Client: The target is a ribonuclease III family protein from Methanomicrobiales.

Target sequence: MYGGGPESRLLRIGGAQPRTITLEGADYLAGEYPGGRRVNEPLDVNTARGIGAGELGRLEEILGYTFQDRDLLQRALTRRARAQEEDSPDSGRHMDALATLGDAVIDTAVLESLYTAGVFDKGEISVAKMNLVNMSSLRGLAESAGLVDYVLWGKGEAHQHVWTSGRVLAECMEALCGAVYLDGGMDAVKKVLKKLSFLV

Starting minibinder: MIEKRMKELVEEILKRLKELEEKGILNNFQVEVAKIFVKVFSKLGEDMSEETKRKRLKKLEEMVEALKELEKQ

Consultant: Every structure and every verdict on binding here is predicted from a modeled interface, not measured.

Client: What does Val40Phe do in the binder's second helix?

Consultant: It ranks lower than the starting design, which remains the template. Valine rests against target Ala128, and phenylalanine extends to target Glu124 and Val127 as well. The added contact brings no benefit, perhaps because a wholly nonpolar ring is a poor neighbor for the glutamate.

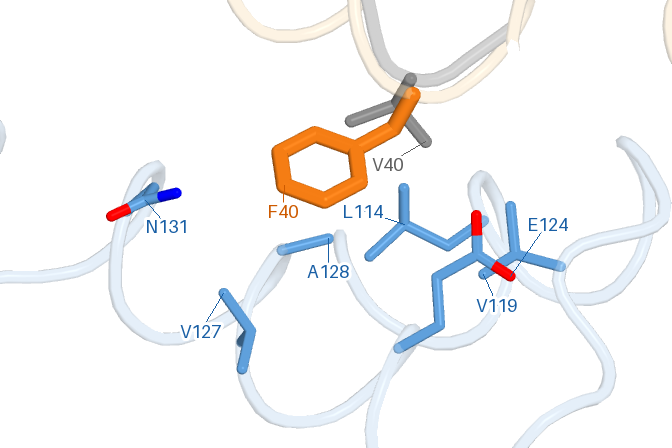
Val40Phe near target Glu124, Val127 and Ala128, with the old side chain gray, the new one orange and target residues blue. The close-ups each come from a single predicted structure, whose polar contacts are dashed; the text follows the consensus of the predictions, so the two can differ.

Client: And Val33His, in the same helix?

Consultant: The calculation favors it, and it becomes the template. Valine touches only target Phe198. Histidine keeps that contact, reaches target Leu132 and hydrogen-bonds to the Phe198 backbone, so the gain plausibly comes from a ring that can both pack and bond. Elsewhere, binder Phe37 gains target Val200 and binder Arg56 bonds to the backbone of target Ala117, while binder Thr52 loses target Phe120.

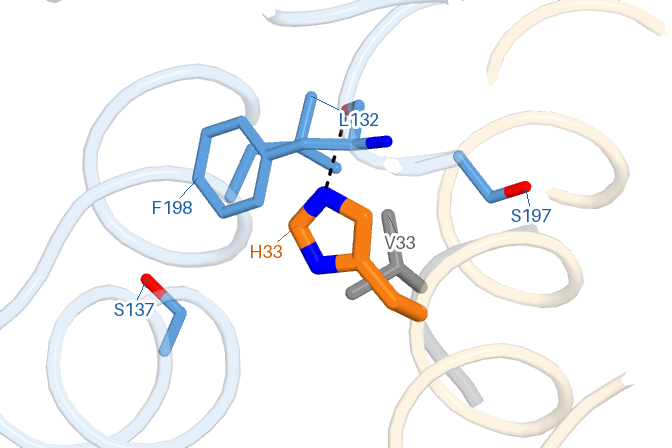
Val33His beside target Leu132 and Phe198.

Client: What about Phe37Arg, one turn along?

Consultant: It is predicted to be neutral, so phenylalanine stays. The ring lies against target Leu132, Leu199 and Val200; arginine retains Leu132 and bonds to the backbone of target Ser197. Binder His33 also switches its backbone partner from target Phe198 to Leu132. New polar contact may offset the lost packing.

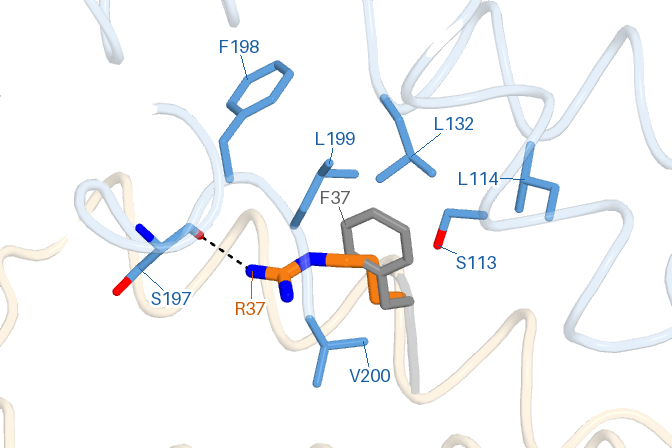
Phe37Arg among target Leu132, Ser197, Leu199 and Val200.

Client: How does Leu70Lys fare in the third helix?

Consultant: It ranks level with the template and is not kept. Leucine only grazes target Ser197, whereas lysine hydrogen-bonds to it and to the backbone of target Lys195. Such bonds at the edge of an interface may do little more than replace bonds to water.

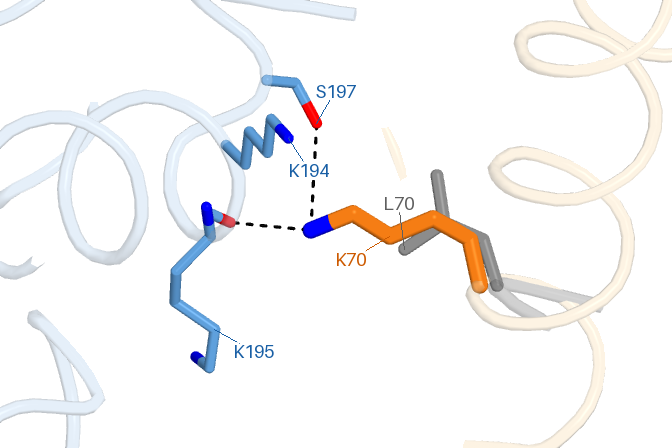
Leu70Lys near target Lys195 and Ser197.

Client: What happens with Leu26Ser, in the loop before the second helix?

Consultant: It is strongly disfavored by the calculation. Leucine hardly reaches target Ser197, and serine makes no lasting contact. However, binder Asn27 loses its hydrogen bond to target Ser144, binder Gln30 loses its bond to the target Leu196 backbone, and binder Val40 leaves target Ala128. Contacts gained elsewhere do not compensate. The leucine probably helps hold its neighbors in position.

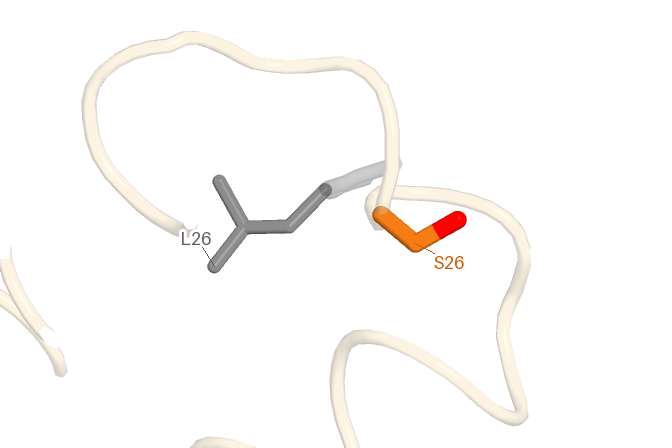
Leu26Ser, with the old binder laid onto the new pose and no target residue close enough to draw.

Client: And its neighbor, with Ile25Val?

Consultant: The ranking is essentially unchanged, and isoleucine stays. Neither side chain has a steady contact with the target, and this substitution preserves a branched, nonpolar residue in the loop.

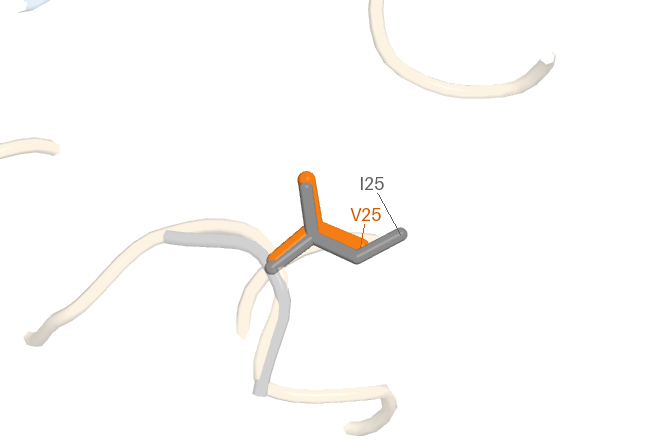
Ile25Val, with no target residue close enough to draw.

Client: What does the trial of Val40Tyr show?

Consultant: It is computed to be neutral, so valine remains. Tyrosine keeps the contact with target Ala128, leans on target Glu124 and hydrogen-bonds to target Asn131. Since phenylalanine ranks lower here, the hydroxyl may repay some cost of accommodating the ring.

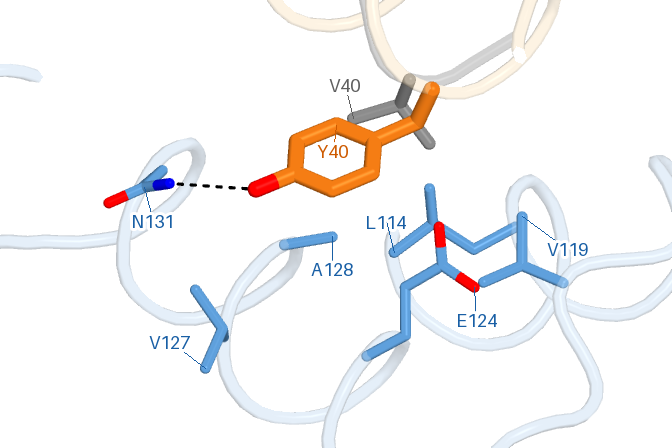
Val40Tyr beside target Glu124, Ala128 and Asn131.

Client: How about Gln30Thr, early in the second helix?

Consultant: That is predicted to be deleterious. Glutamine bonds to the backbone of target Leu196 and lies against target Ser197. The shorter threonine merely brushes target Ser144 and Ser197, suggesting that reach matters as well as polarity. Farther away, binder Lys59 gains a bond to the target Val200 backbone, and binder Arg56 loses one to target Ala117.

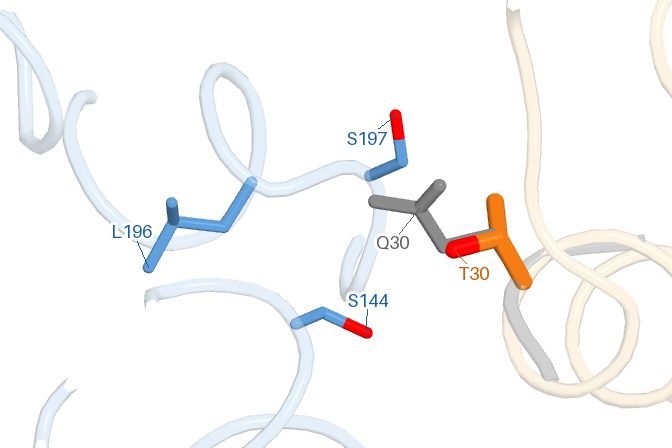
Gln30Thr near target Ser144, Leu196 and Ser197.

Client: And Lys55Asn, in the third helix?

Consultant: It ranks below the template. Lysine stretches along target Ala117, Gly118 and Phe120, while asparagine meets only Ala117. Lysine's long hydrocarbon stem probably supplies useful packing, and new contacts nearby, including a bond from binder Lys59 to target Thr116, do not make up the difference.

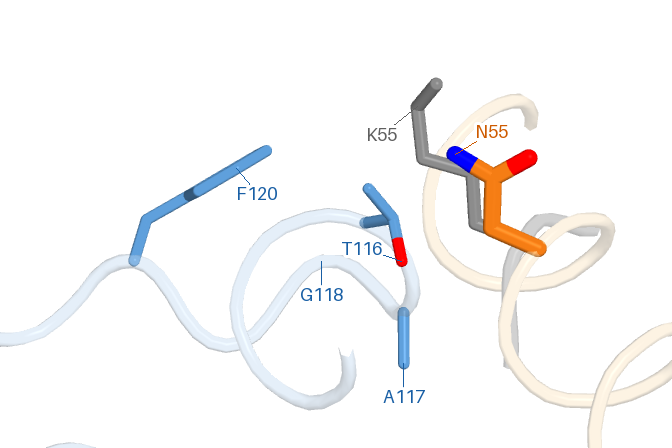
Lys55Asn beside target Ala117, Gly118 and Phe120.

Client: What does Thr52Ser do, one turn earlier?

Consultant: It is predicted to be beneficial and joins His33 in the template. Threonine simply rests on target Gly118; serine bonds to that residue's backbone and touches target Phe120. Dropping the methyl group may let the helix settle better against this target loop.

The neighbors adjust too, so the new bond may not be the whole explanation. Binder Glu51 gains contact with Phe120 as binder Lys55 loses it, and binder Lys59 bonds to the target Val200 backbone. Binder Arg56 exchanges its bonds to the backbone of target Ala117 and Gly118 for a backbone-to-backbone bond with Ala117.

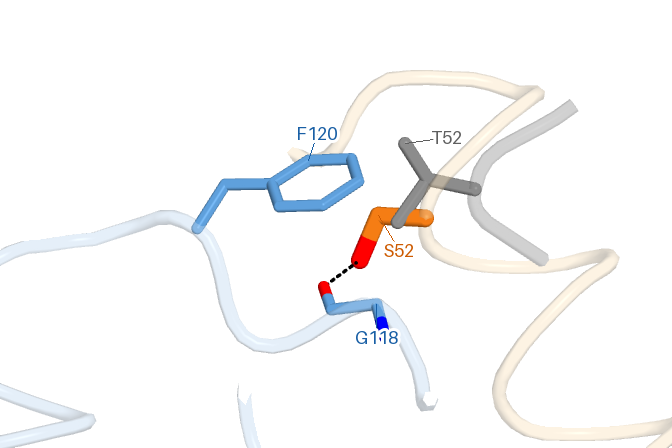
Thr52Ser beside target Gly118 and Phe120.

Client: What about Lys43Asn, in the loop after the second helix?

Consultant: The calculation has no real preference, so lysine stays. It scarcely meets target Glu124, whereas asparagine forms a hydrogen bond with it. As at binder position 70, competition from water may leave little net gain.

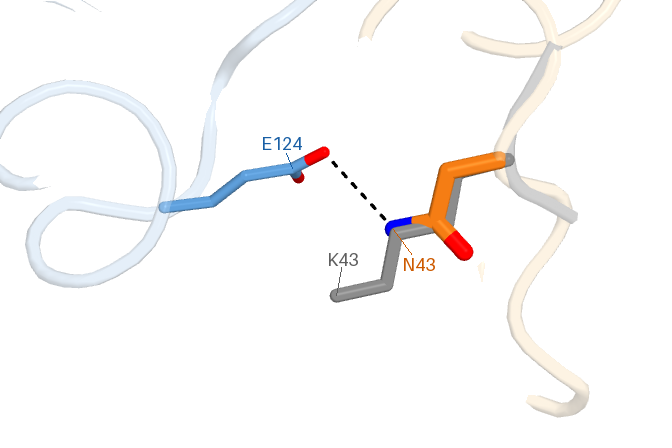
Lys43Asn near target Glu124.

Client: How does Val40Ile compare with the template?

Consultant: It ranks about equally and is not adopted. Isoleucine adds target Leu114 and Leu132 to valine's contact with Ala128. Meanwhile, binder Ile36 loses target Asn131 and binder Phe41 loses target Val200, so the packing seems to be redistributed more than improved.

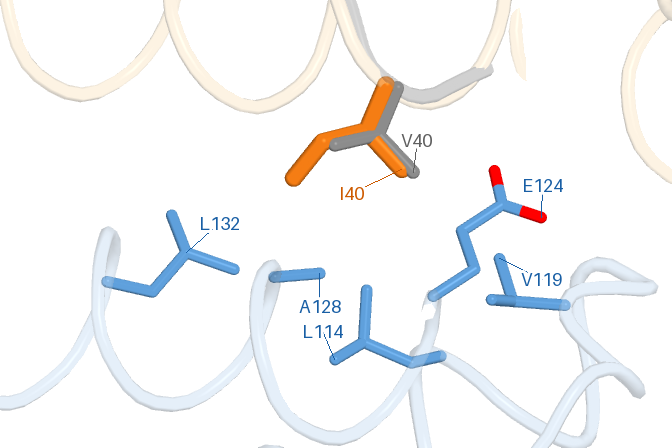
Val40Ile among target Leu114, Ala128 and Leu132.

Client: And Leu44Val, in the loop that follows?

Consultant: This substitution is predicted to be neutral, and leucine is retained. Neither residue engages the target consistently, so shortening the side chain has no evident contact to disturb.

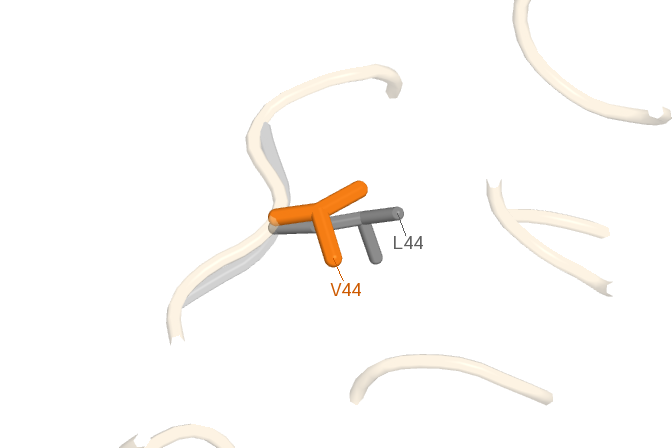
Leu44Val, with no target residue near enough to show.

Client: What comes of Gly45Asn, next door?

Consultant: It leaves the ranking about where it is, and the template keeps glycine. Neither residue makes a stable target contact, and the loop apparently does not depend on glycine's unusual flexibility.

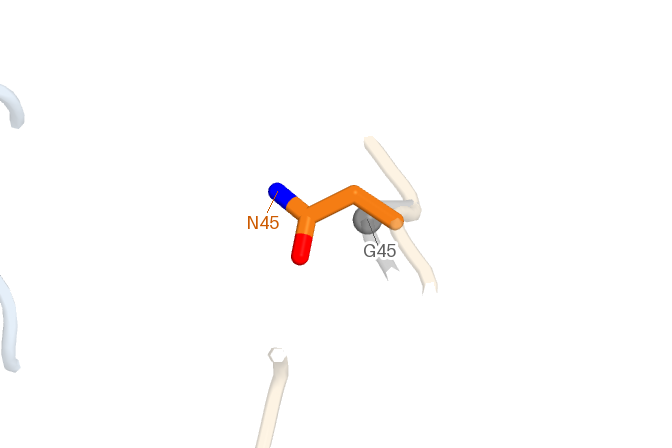
Gly45Asn, with no target residue within drawing range.

Client: What about Phe37Gly, back in the second helix?

Consultant: It is computed to be neutral and is not carried forward. In this template, phenylalanine contacts target Leu114, Leu132, Leu199 and Val200, while glycine only skims Leu132. Binder His33 moves its bond to the Leu132 backbone, binder Arg56 regains its bond to target Gly118, and binder Phe41 and Lys59 lose interactions with Val200. The contacts do not explain why losing so much packing costs so little.

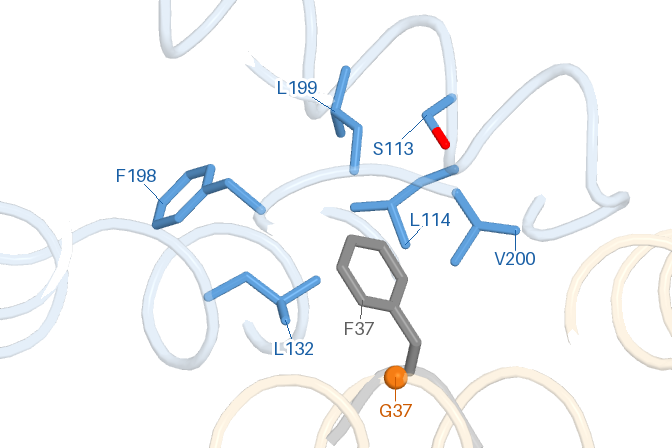
Phe37Gly among target Leu114, Leu132, Leu199 and Val200.

Client: How does Phe29Pro fare, near the start of that helix?

Consultant: It ranks far lower. Phenylalanine covers target Ser137, Gly140, Leu141 and Phe198, and proline retains only Gly140. Losing the broad ring is a likely cause, although proline also restricts the backbone, and this trial cannot separate the two effects.

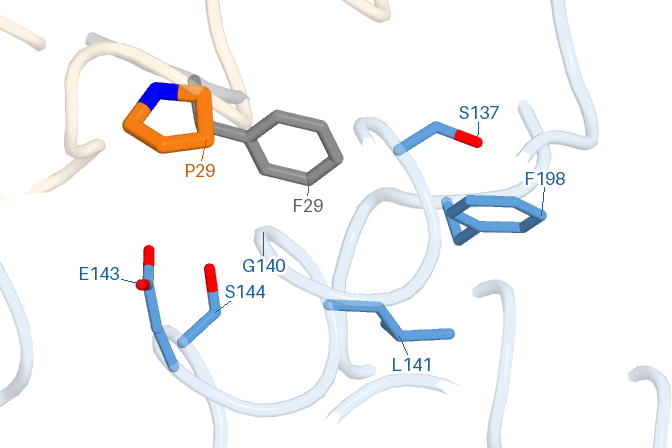
Phe29Pro beside target Ser137, Gly140, Leu141 and Phe198.

Client: And Val40Arg?

Consultant: It is computed to be highly unfavorable. Valine sits against target Ala128, but the arginine variant cannot be placed reliably on the target, so its contacts are uncertain. Size alone seems an unlikely cause, given that tyrosine is tolerated. A charge may be hard to accommodate here, even with target Glu124 nearby.

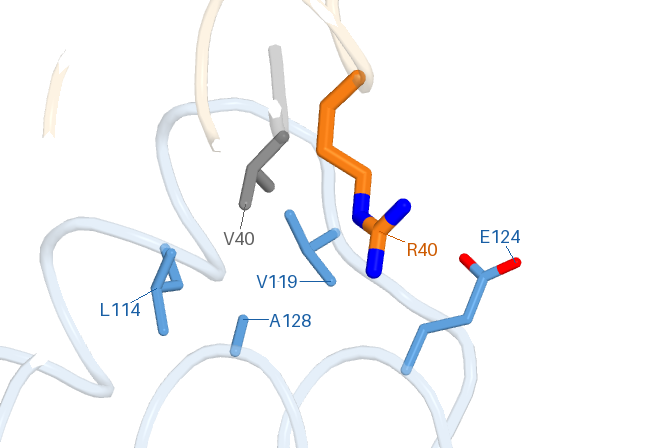
Val40Arg with target Leu114, Val119, Glu124 and Ala128.

Client: What does Phe37Arg do now that the template carries Ser52?

Consultant: Once more it is predicted to be neutral, and phenylalanine stays. Arginine keeps target Leu132 and bonds to the target Ser197 backbone, giving up the ring's other contacts. Binder His33 again shifts its bond from target Phe198 to Leu132. With glycine also tolerated, arginine's own bond is probably not the main compensation; the His33 shift common to these variants may contribute.

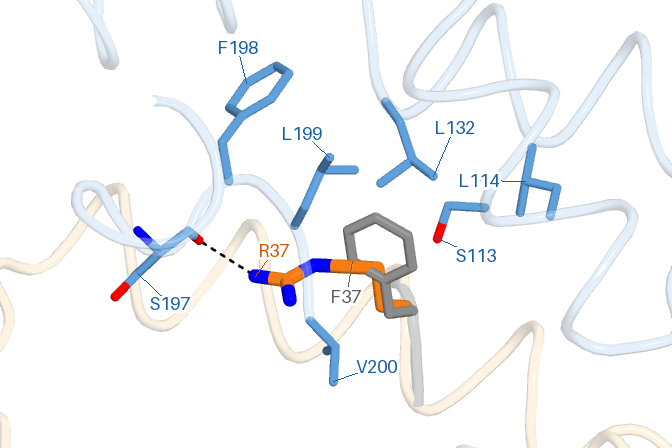
Phe37Arg among target Leu114, Leu132, Ser197 and Val200.

Client: Which design comes out best overall?

Consultant: The one carrying Val33His and Thr52Ser. It ranks far higher than the starting design, and its interface is predicted with confidence.

Final sequence: MIEKRMKELVEEILKRLKELEEKGILNNFQVEHAKIFVKVFSKLGEDMSEESKRKRLKKLEEMVEALKELEKQ

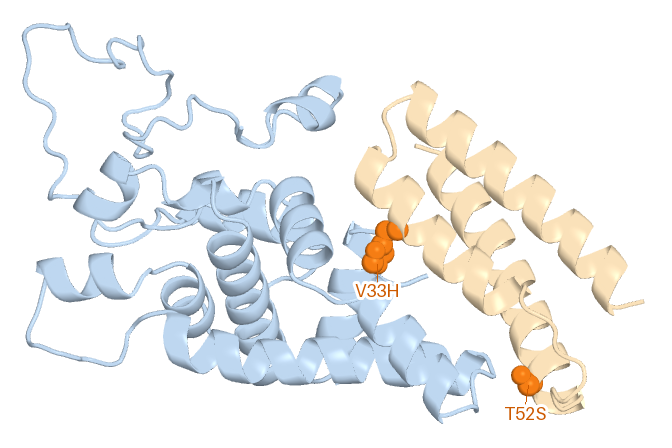
The whole final complex, with the target pale blue, the binder pale orange and the side chains from Val33His and Thr52Ser as orange spheres.

Client: So what does this target want from a binder?

Consultant: The predictions favor side chains that combine close packing with hydrogen bonds to the backbone of the target's loops. Binder His33 does this at target Phe198, the small binder Ser52 at target Gly118 and Phe120, and the longer binder Gln30 at target Leu196 and Ser197.

Around these, they favor a broad aromatic ring at binder position 29, a long side chain such as lysine at 55, and leucine at 26, which appears to support the interface indirectly. Valine suffices at binder position 40, where isoleucine and tyrosine are tolerated. Position 37 is more permissive than its contacts suggest, and extra hydrogen bonds from 43 or 70 bring no predicted gain.

The binder substitutions to avoid, by these calculations, are serine at 26, proline at 29 and arginine at 40 above all, followed by phenylalanine at 40 and the shorter threonine at 30 or asparagine at 55.